# An antibody Fv against a mycobacterial putative heavy metal transport/detoxification protein

Target sequence: MTQQTFAVTGLRCGGCVDTVKQVLLKLDGVKDVDVTLQTAAASSVRIETDRLLEQQRVQEALATKGDFQIQP

Starting Fv, with each chain numbered sequentially: VH: EVKLVESGGGLVQPGGSLRLACATSGFTFSKYSMSWVRQPPGKALEWLGFILNEKDGDTTEYSASVKGRFTISRDNSQSSLYLQMNTLRAEDSATYYCARDLSETYGIFDYWGQGTLVTVSA VL: DIVMTQSPSSLAVSAGEKVTMNCKSSQSLLIDFFDRNYLAWYQQKPGQSPKLLIYWASTRHSGVPDRFTGSGSGTDFALTISSVQAEDLAVYYCKQEFDLFTFGGGTKLEIK

Folding the sequences together gives this model.
């Protein structure tokens, strides 16, 4: 299992957290998603996967459900 | 027994400031997100803002109606929640409630205080 | 922002009657992966602070009588009281918790 952590802006409450979790759990190879919510800054999104995912693919998935932006 | 008690309400002139407190007991305060909610006399409930629990860094967020004028803070060692209200206006006259969030980010308010009245008038 | 619209604004019924009040959101409150709607109902009796009745659209909070039933999904939700009692005199508020928190305008229930 591999762990990747992304800094993501645009999350404001529990509905947004669960939207992000839903989107990422649907990606092939993702086994778990944990979010530490920061409404005034980028939230920490940790994924547990069986393979490394490209940041662009993660960003594209997030974009399908809202204005969620991975920070560099 | 979970208990929330607001205090600090009163009469204040427009443009003035007031600090409300919510004393809590009966639960591990630092593990819960908290909200402030107000209700003008005879009108609907209005959510004002939250402060998240210690795990989420006590992060705050506000409704558009009070952002920039009100500040929520907490003292986890004293199990107390605060609302600093600045630049008060007549439309801020209301009963102010504190509420405990059952889940840290989902807004399920399972316990409420009895409220404290704020009147803003010249 | 998510706008919450409650209807009717008020109603009066006799004790023992069934009532249904409605809450509509300007966008869906459903997360389908979790099968969860981020909508709660609160009761506020005269002179009292609000009390939680229903959360996640249909889950009754501890101690709430089973005559109170929450239903609906997505954008359309309802609170039903199967046999209204005198103590149910209150204003009822729905609240979304999907994106920040927004209360509806309330439905005032009076008992004839």
């Amino acid at each position: 299992m591999t762990q990747q952590t992304f800094a993501v802006t645009g999350l404001r409450c529990g509905g947004c957290v669960d939207t992000v979790k839903q989107v990422l759990l649907k990606l092939d190879g993702v086994k778990d998603v944990d979010v530490t919510l920061q409404t005034a800054a980028a939230s920490s999104v940790r994924i547990e996967t069986d393979r490394l995912l490209e940041q662009q693919r993660v960003q594209e998935a997030l974009a399908t459900k809202g204005d969620f932006q991975i920070q560099p | 027994e979970v208990k929330l008690v607001e205090s600090g309400g009163g009469l204040v002139q427009p443009g003035g400031s007031l600090r409300l407190a919510c004393a809590t007991s009966g639960f591990t305060f630092s593990k819960y997100s908290m909200s402030w909610v107000r209700q003008p006399p005879g009108k609907a409930l209005e959510w004002l803002g939250f402060i998240l629990n210690e795990k989420d860094g006590d992060t705050t967020e506000y409704s558009a109606s009070v952002k920039g004028r009100f500040t929520i803070s907490r003292d986890n060692s004293q199990s107390s929640l605060y609302l600093q209200m600045n630049t008060l206006r007549a439309e801020d006259s209301a009963t102010y409630y504190c509420a405990r969030d059952l889940s840290e980010t989902y807004g399920i308010f399972d316990y409420w205080g009895q409220g404290t009245l704020v009147t803003v008038s010249a | 922002d998510i706008v919450m619209t409650q209807s009717p604004s008020s109603l009066a019924v006799s004790a023992g009657e069934k009532v249904t009040m409605n809450c509509k959101s300007s966008q869906s409150l459903l997360i389908d992966f979790f099968d969860r709607n981020y909508l709660a109902w609160y009761q506020q009796k005269p002179g009292q602070s609000p009390k939680l009745l229903i959360y996640w659209a249909s889950t009754r909070h501890s101690g709430v009588p089973d005559r109170f039933t929450g239903s609906g999904s997505g954008t359309d939700f309802a609170l039903t009281i199967s046999s209204v009692q005198a103590e149910d005199l209150a204003v009822y508020y729905c609240k979304q918790e999907f994106d920040l928190f927004t209360f509806g305008g309330g439905t005032k229930l009076e008992i004839k």

All structures were predicted, and each effect was inferred by comparing computed interfaces rather than by measurement.

## CDR-L1 and the target helix

Leucine in place of VL Ile31, in CDR-L1, was predicted to boost binding, and this variant became the running best. Isoleucine had rested against the target's Asp18 and Thr19; leucine also reached Gln22 on the same helix. (Residues without a VH or VL label belong to the target.) VL Asp32 gained hydrogen bonds to Gln22 and a salt bridge with Lys26, although VL Phe98 loosened its contact with Gly15. Moving the side-chain branch away from the backbone may have let the loop settle along the helix.

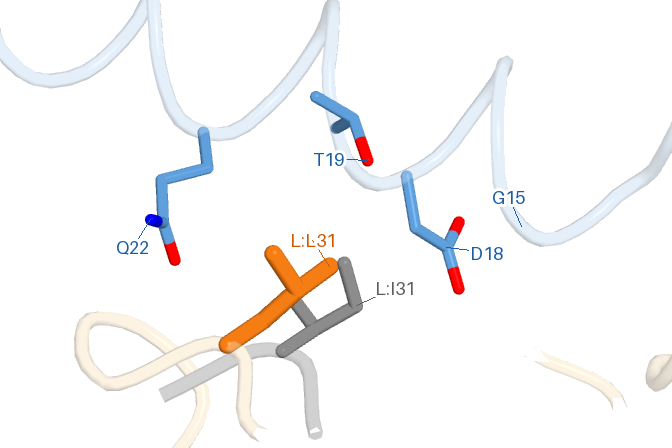
Leucine (orange) in place of VL Ile31 (gray), with target Gly15, Asp18, Thr19 and Gln22 (blue). Each close-up shows one of several predicted models, with close polar atoms joined by dashes; some don't hold up in repeat predictions, and the text doesn't count them.

Glycine in place of VL Leu31 was predicted to diminish binding sharply. No reliable bound arrangement emerged, so contacts could not be compared. Glycine presumably removed the surface that had covered Asp18, Thr19 and Gln22 while making the loop more flexible.

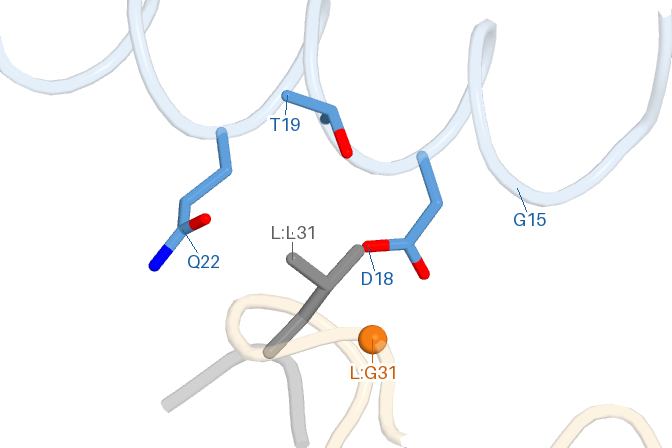
Glycine in place of VL Leu31, near target Asp18, Thr19 and Gln22.

With tyrosine in place of VL Phe33, the model predicted a boost in binding, and the substitution was carried forward. Both rings lay against Gln22, Leu25 and Lys26, and both residues hydrogen-bonded to Gln22 through their backbone. The unchanged contacts did not explain the gain, though a hydroxyl may suit this partly polar surface.

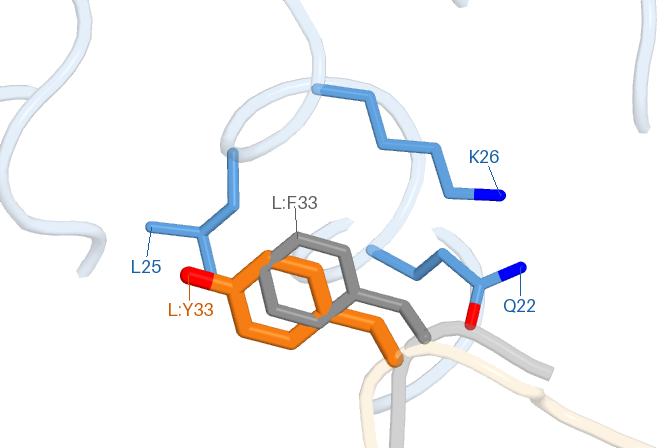
Tyrosine in place of VL Phe33, with target Gln22, Leu25 and Lys26.

## The light-chain loops around Gly15 and Asp18

Valine in place of VL Phe98, in CDR-L3, left predicted binding essentially unchanged and was not adopted. Either side chain only grazed Cys13, Gly15, Cys16 and Thr19, suggesting that the ring contributed little. VH Thr59 lost its contact with Thr39 at no evident cost.

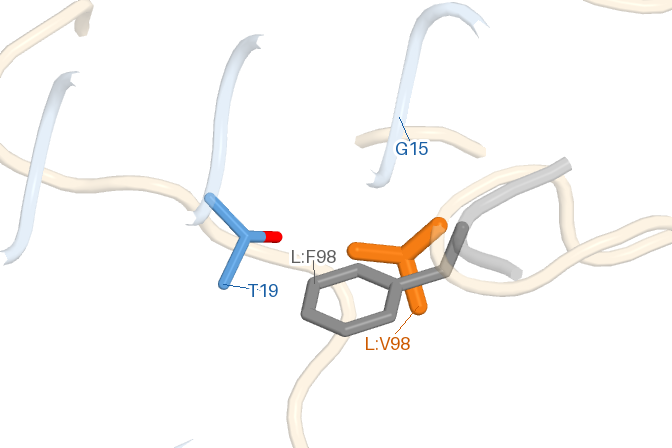
Valine in place of VL Phe98, near target Gly15 and Thr19.

Phenylalanine in place of VL Tyr38, in CDR-L1, was predicted to diminish binding greatly. The ring still sat against Gly15 and Asp18, but the hydrogen bond to Asp18 disappeared with the hydroxyl. A carboxylate covered by a ring and deprived of a donor is usually unfavorable, which probably explains why a new contact between VH Leu52 and Leu37 did not compensate.

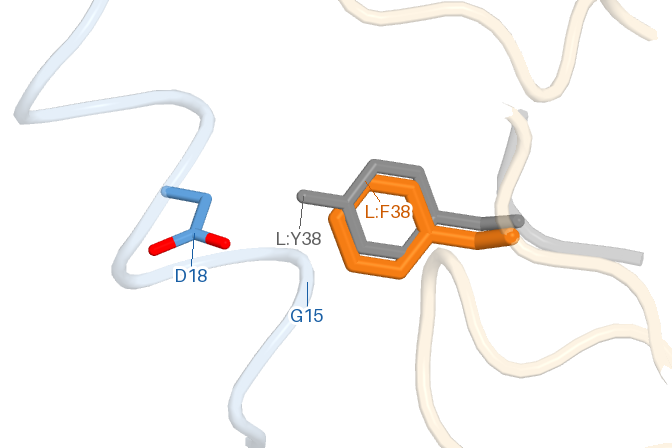
Phenylalanine in place of VL Tyr38, with target Gly15 and Asp18.

Aspartate in place of VL Phe98 was also predicted to diminish binding. It brushed the same four residues as phenylalanine and valine, so the contacts offered no explanation. One possibility is that a negative charge without a partner was harder to accommodate than either nonpolar group.

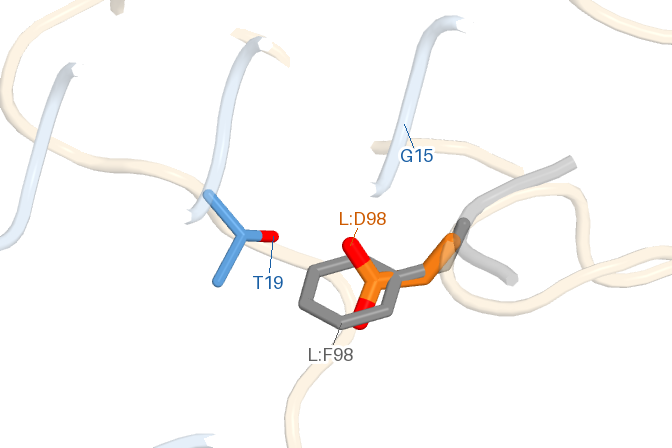
Aspartate in place of VL Phe98, near target Gly15 and Thr19.

## CDR-L1, CDR-L3 and CDR-H2

One variant combined methionine in place of VH Thr59, glutamine in place of VL Leu31 and asparagine in place of VL Asp32, and was predicted to diminish binding severely. The model could not place the Fv with confidence. The original residues had supplied, respectively, a CDR-H2 contact with Thr39, packing along the helix, and polar bonds to Gln22 and Lys26. Neutral asparagine cannot form the Lys26 salt bridge, but the loss could not be assigned to one substitution.

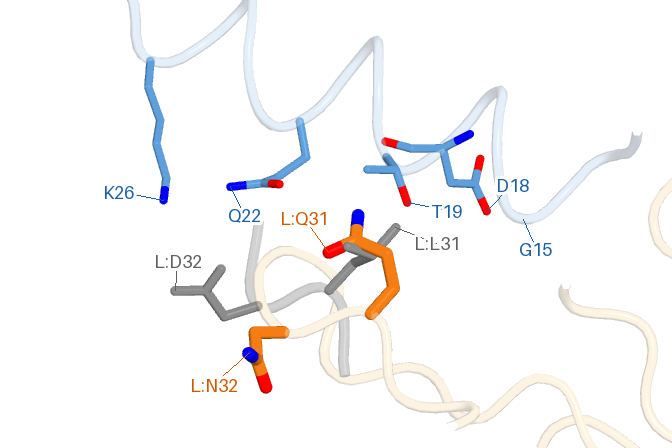
Glutamine in place of VL Leu31 and asparagine in place of VL Asp32, near target Asp18, Thr19, Gln22 and Lys26.

Isoleucine in place of VL Leu31, a reversion now made alongside VL Tyr33, was predicted to diminish binding markedly. Isoleucine touched the same three helix residues, and VH Leu52 gained contact with Leu37. However, VL Asp32 lost a hydrogen bond to Gln22, and VL Phe34 no longer leaned on that residue. The shape at this position therefore seemed to govern how its neighbors met the helix.

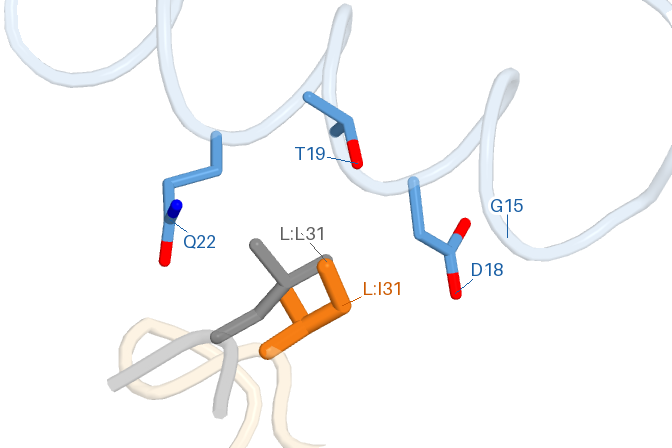
Isoleucine in place of VL Leu31, with target Asp18, Thr19 and Gln22.

Together, tyrosine in place of VH Phe50, phenylalanine in place of VL Glu97 and valine in place of VL Phe98 were predicted to boost binding substantially, and all three entered the running best. VH Tyr50, in CDR-H2, exchanged the old ring's contact with Thr39 for a hydrogen bond to the Arg12 backbone. VL Phe97, like the glutamate, only skimmed Cys13 and Gly15, whereas VL Val98 now formed a backbone-to-backbone hydrogen bond with Cys16. VL Phe101 gained packing on Cys13, while the contact of VH Thr59 with Thr39 and the salt bridge of VL Arg36 with Asp18 were lost.

The Fv appeared to fit more closely around the start of the helix. Valine alone had been neutral, so the gain presumably required at least one of the other substitutions, whose shares remained unresolved.

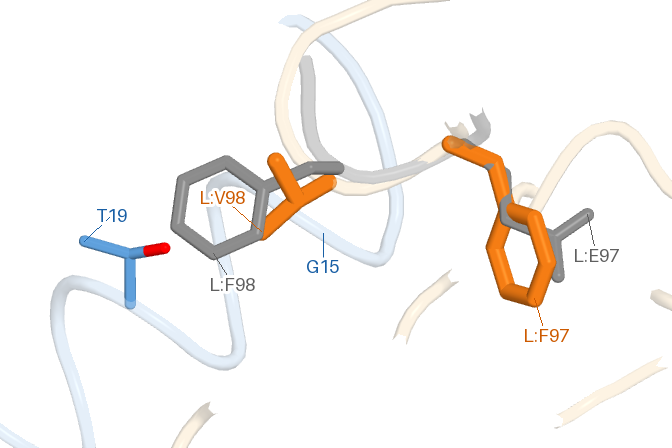
Valine in place of VL Phe98 and phenylalanine in place of VL Glu97, near target Gly15 and Thr19.

Tyrosine in place of VH Asp56, in CDR-H2, was predicted to boost binding and was retained. Aspartate had made no consistent contact, whereas tyrosine lay against Leu37 in a target loop; VH Tyr50 also gained packing on Arg12. The aromatic ring probably offered the leucine a nonpolar surface that a short carboxylate could not.

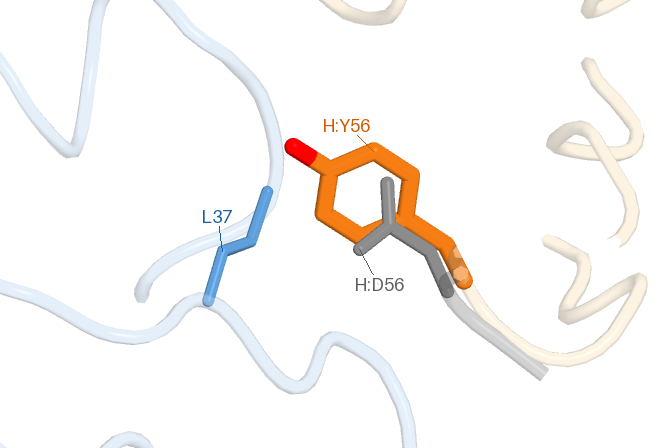
Tyrosine in place of VH Asp56, with target Leu37.

## CDR-L1 around Gln22

Glutamine in place of VL Tyr33 made no appreciable difference to predicted binding, and tyrosine stayed. Contact with Leu25 was lost, but the backbone hydrogen bond and the packing on Gln22 and Lys26 survived. An aromatic ring was apparently dispensable here.

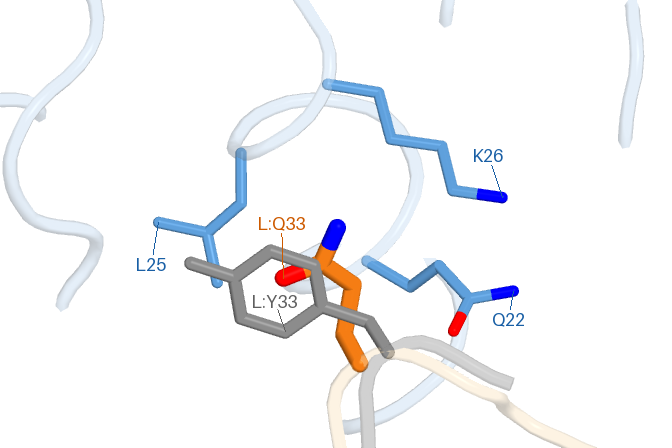
Glutamine in place of VL Tyr33, with target Gln22, Leu25 and Lys26.

Proline in place of VL Tyr33 was predicted to diminish binding. It still touched Gln22 and Leu25, but lost Lys26 and the backbone hydrogen bond to Gln22, even as VL Arg36 regained its salt bridge with Asp18. Proline has no amide hydrogen and constrains the backbone, either of which could have broken the bond that the other residues at this position preserved.

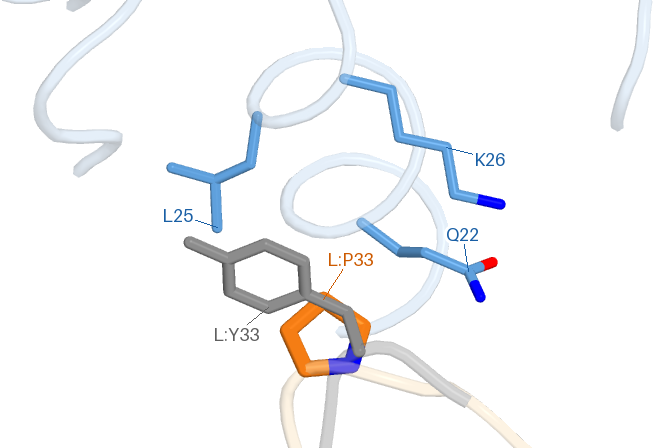
Proline in place of VL Tyr33, with target Gln22, Leu25 and Lys26.

Phenylalanine in place of VL Leu31 was likewise predicted to diminish binding. The ring reached Asp18, Thr19 and Gln22, but, as with isoleucine, VL Asp32 lost a hydrogen bond to Gln22 and VL Phe34 lost its packing there. This suggested that the site needed leucine's shape and that hydrophobic bulk was insufficient.

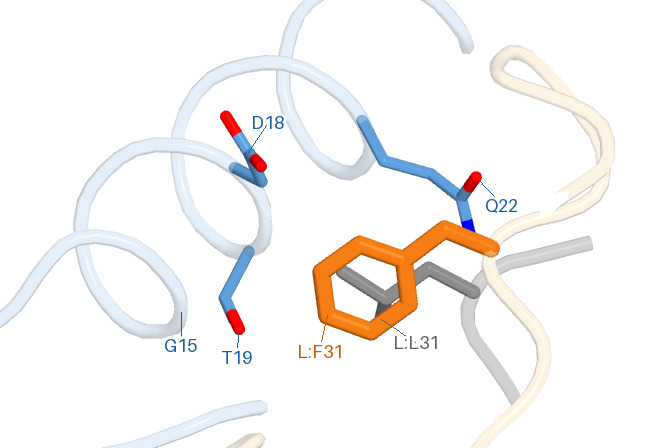
Phenylalanine in place of VL Leu31, with target Asp18, Thr19 and Gln22.

With arginine in place of VL Tyr33, predicted binding stayed level, and the running best stood. Arginine kept all of tyrosine's contacts and added a hydrogen bond to the Leu25 backbone. Any benefit may have been offset by placing a positive charge near Lys26.

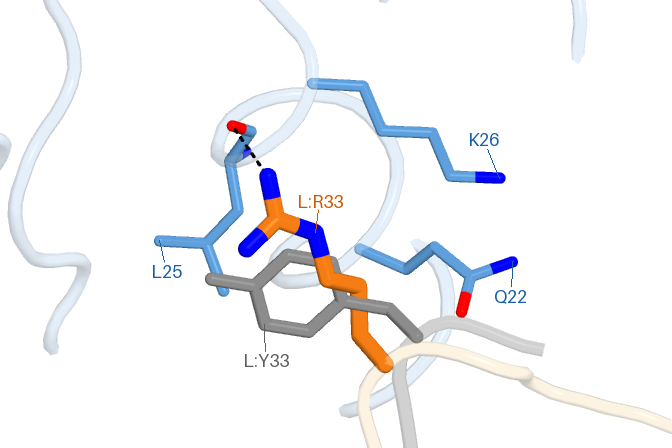
Arginine in place of VL Tyr33, with target Gln22, Leu25 and Lys26.

## The loops around the start of the helix

Tryptophan in place of VL Phe97 was predicted to diminish binding. Phenylalanine had only grazed Gly15, and tryptophan added just a marginal contact with Cys13. Elsewhere, packing was lost between VH Tyr50 and Arg12, VH Thr59 and Ala40, and VL Leu31 and Thr19. The larger ring may have displaced loops in both chains.

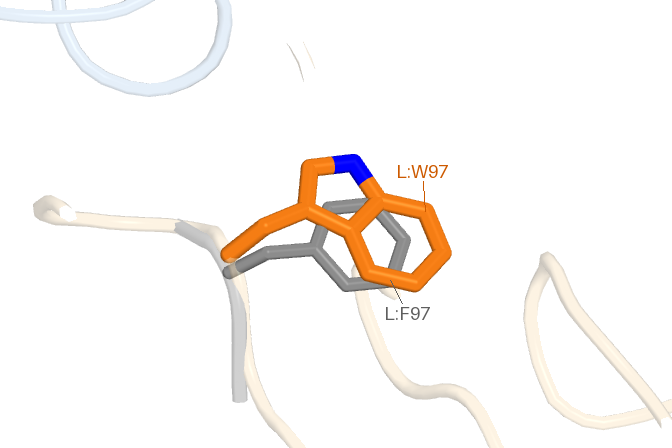
Tryptophan in place of VL Phe97, with no target residue close enough to be drawn.

Valine in place of VH Thr105, in CDR-H3, was neutral for predicted binding and was not kept. Both residues packed against Cys13 and Leu37 and shared a backbone-to-backbone hydrogen bond with Gly14. Valine traded threonine's additional hydrogen bond to Gly14 for packing there, apparently an even exchange between similarly shaped side chains.

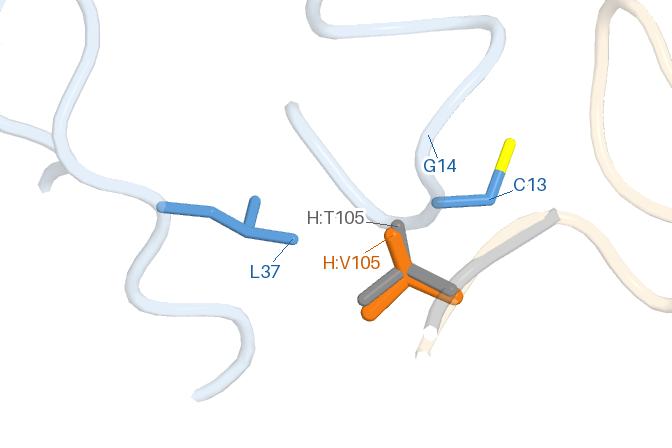
Valine in place of VH Thr105, with target Cys13, Gly14 and Leu37.

A variant with glycine in place of VL Arg36, serine in place of VL Tyr38 and threonine in place of VL Val98 was predicted to diminish binding steeply. Threonine kept the backbone bond to Cys16, but neither glycine nor serine held a stable target contact. Arginine's slight contact with Asp18 vanished, as did tyrosine's hydrogen bond to Asp18 and its packing on Gly15 and Asp18. VL Leu31 also lost Thr19, and VL Asp32 and VL Phe34 each lost a contact with Gln22. Given the earlier phenylalanine variant, removing VL Tyr38 was a likely contributor, although it was not isolated here.

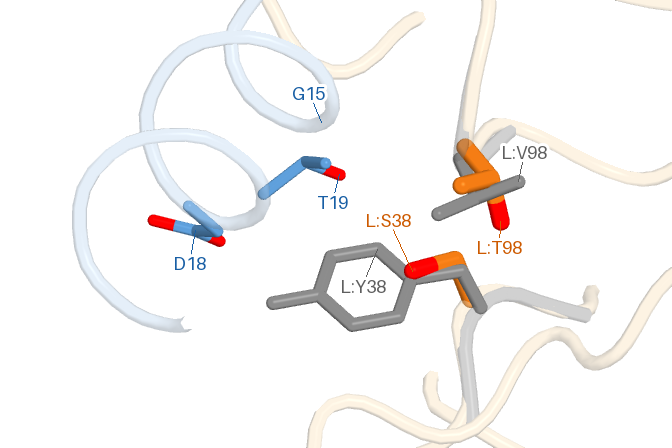
Threonine in place of VL Val98 and serine in place of VL Tyr38, near target Gly15, Asp18 and Thr19.

## The interface as a whole

The best design carried VH Tyr50 and VH Tyr56 with VL Leu31, VL Tyr33, VL Phe97 and VL Val98. Its interface was modelled with confidence, and it was predicted to bind far better than the starting Fv.

Final sequence: VH: EVKLVESGGGLVQPGGSLRLACATSGFTFSKYSMSWVRQPPGKALEWLGYILNEKYGDTTEYSASVKGRFTISRDNSQSSLYLQMNTLRAEDSATYYCARDLSETYGIFDYWGQGTLVTVSA VL: DIVMTQSPSSLAVSAGEKVTMNCKSSQSLLLDYFDRNYLAWYQQKPGQSPKLLIYWASTRHSGVPDRFTGSGSGTDFALTISSVQAEDLAVYYCKQFVDLFTFGGGTKLEIK

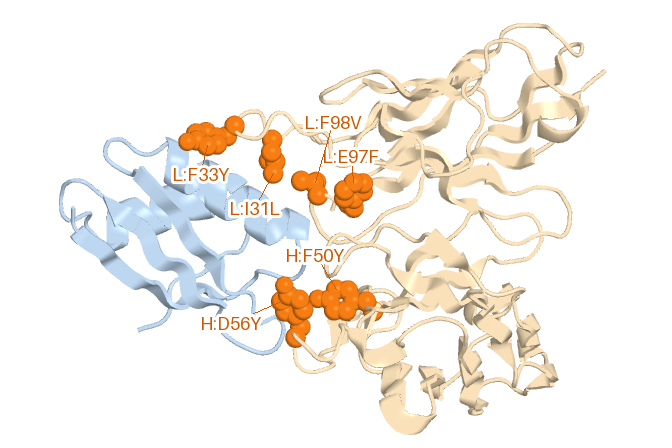
The final complex, with the target in pale blue, the Fv in pale orange and side chains that differ from the start as orange spheres.

Along the target helix, the predictions favored leucine at VL 31 and a tyrosine at VL 38 that hydrogen-bonded to Asp18, as VH Tyr106 also did. The better models kept VL Asp32 bonded to Gln22 and Lys26, with VL Phe34 packed alongside. VL 33 accepted tyrosine, glutamine or arginine, each a polar-tipped side chain that preserved the backbone bond to Gln22.

At the start of the helix, the favored design made backbone bonds from VH 105, either threonine or valine, to Gly14 and from VL Val98 to Cys16. Arg12 was held by salt bridges from VH Glu61 and VL Asp99, whose importance was untested, and by VH Tyr50, introduced together with VL Phe97 and VL Val98. An aromatic side chain at VH 56 suited Leu37.

The predictions disfavored glycine, isoleucine or phenylalanine at VL 31, proline at VL 33, tryptophan at VL 97, aspartate at VL 98, and loss of the VL Tyr38 hydroxyl that paired with Asp18.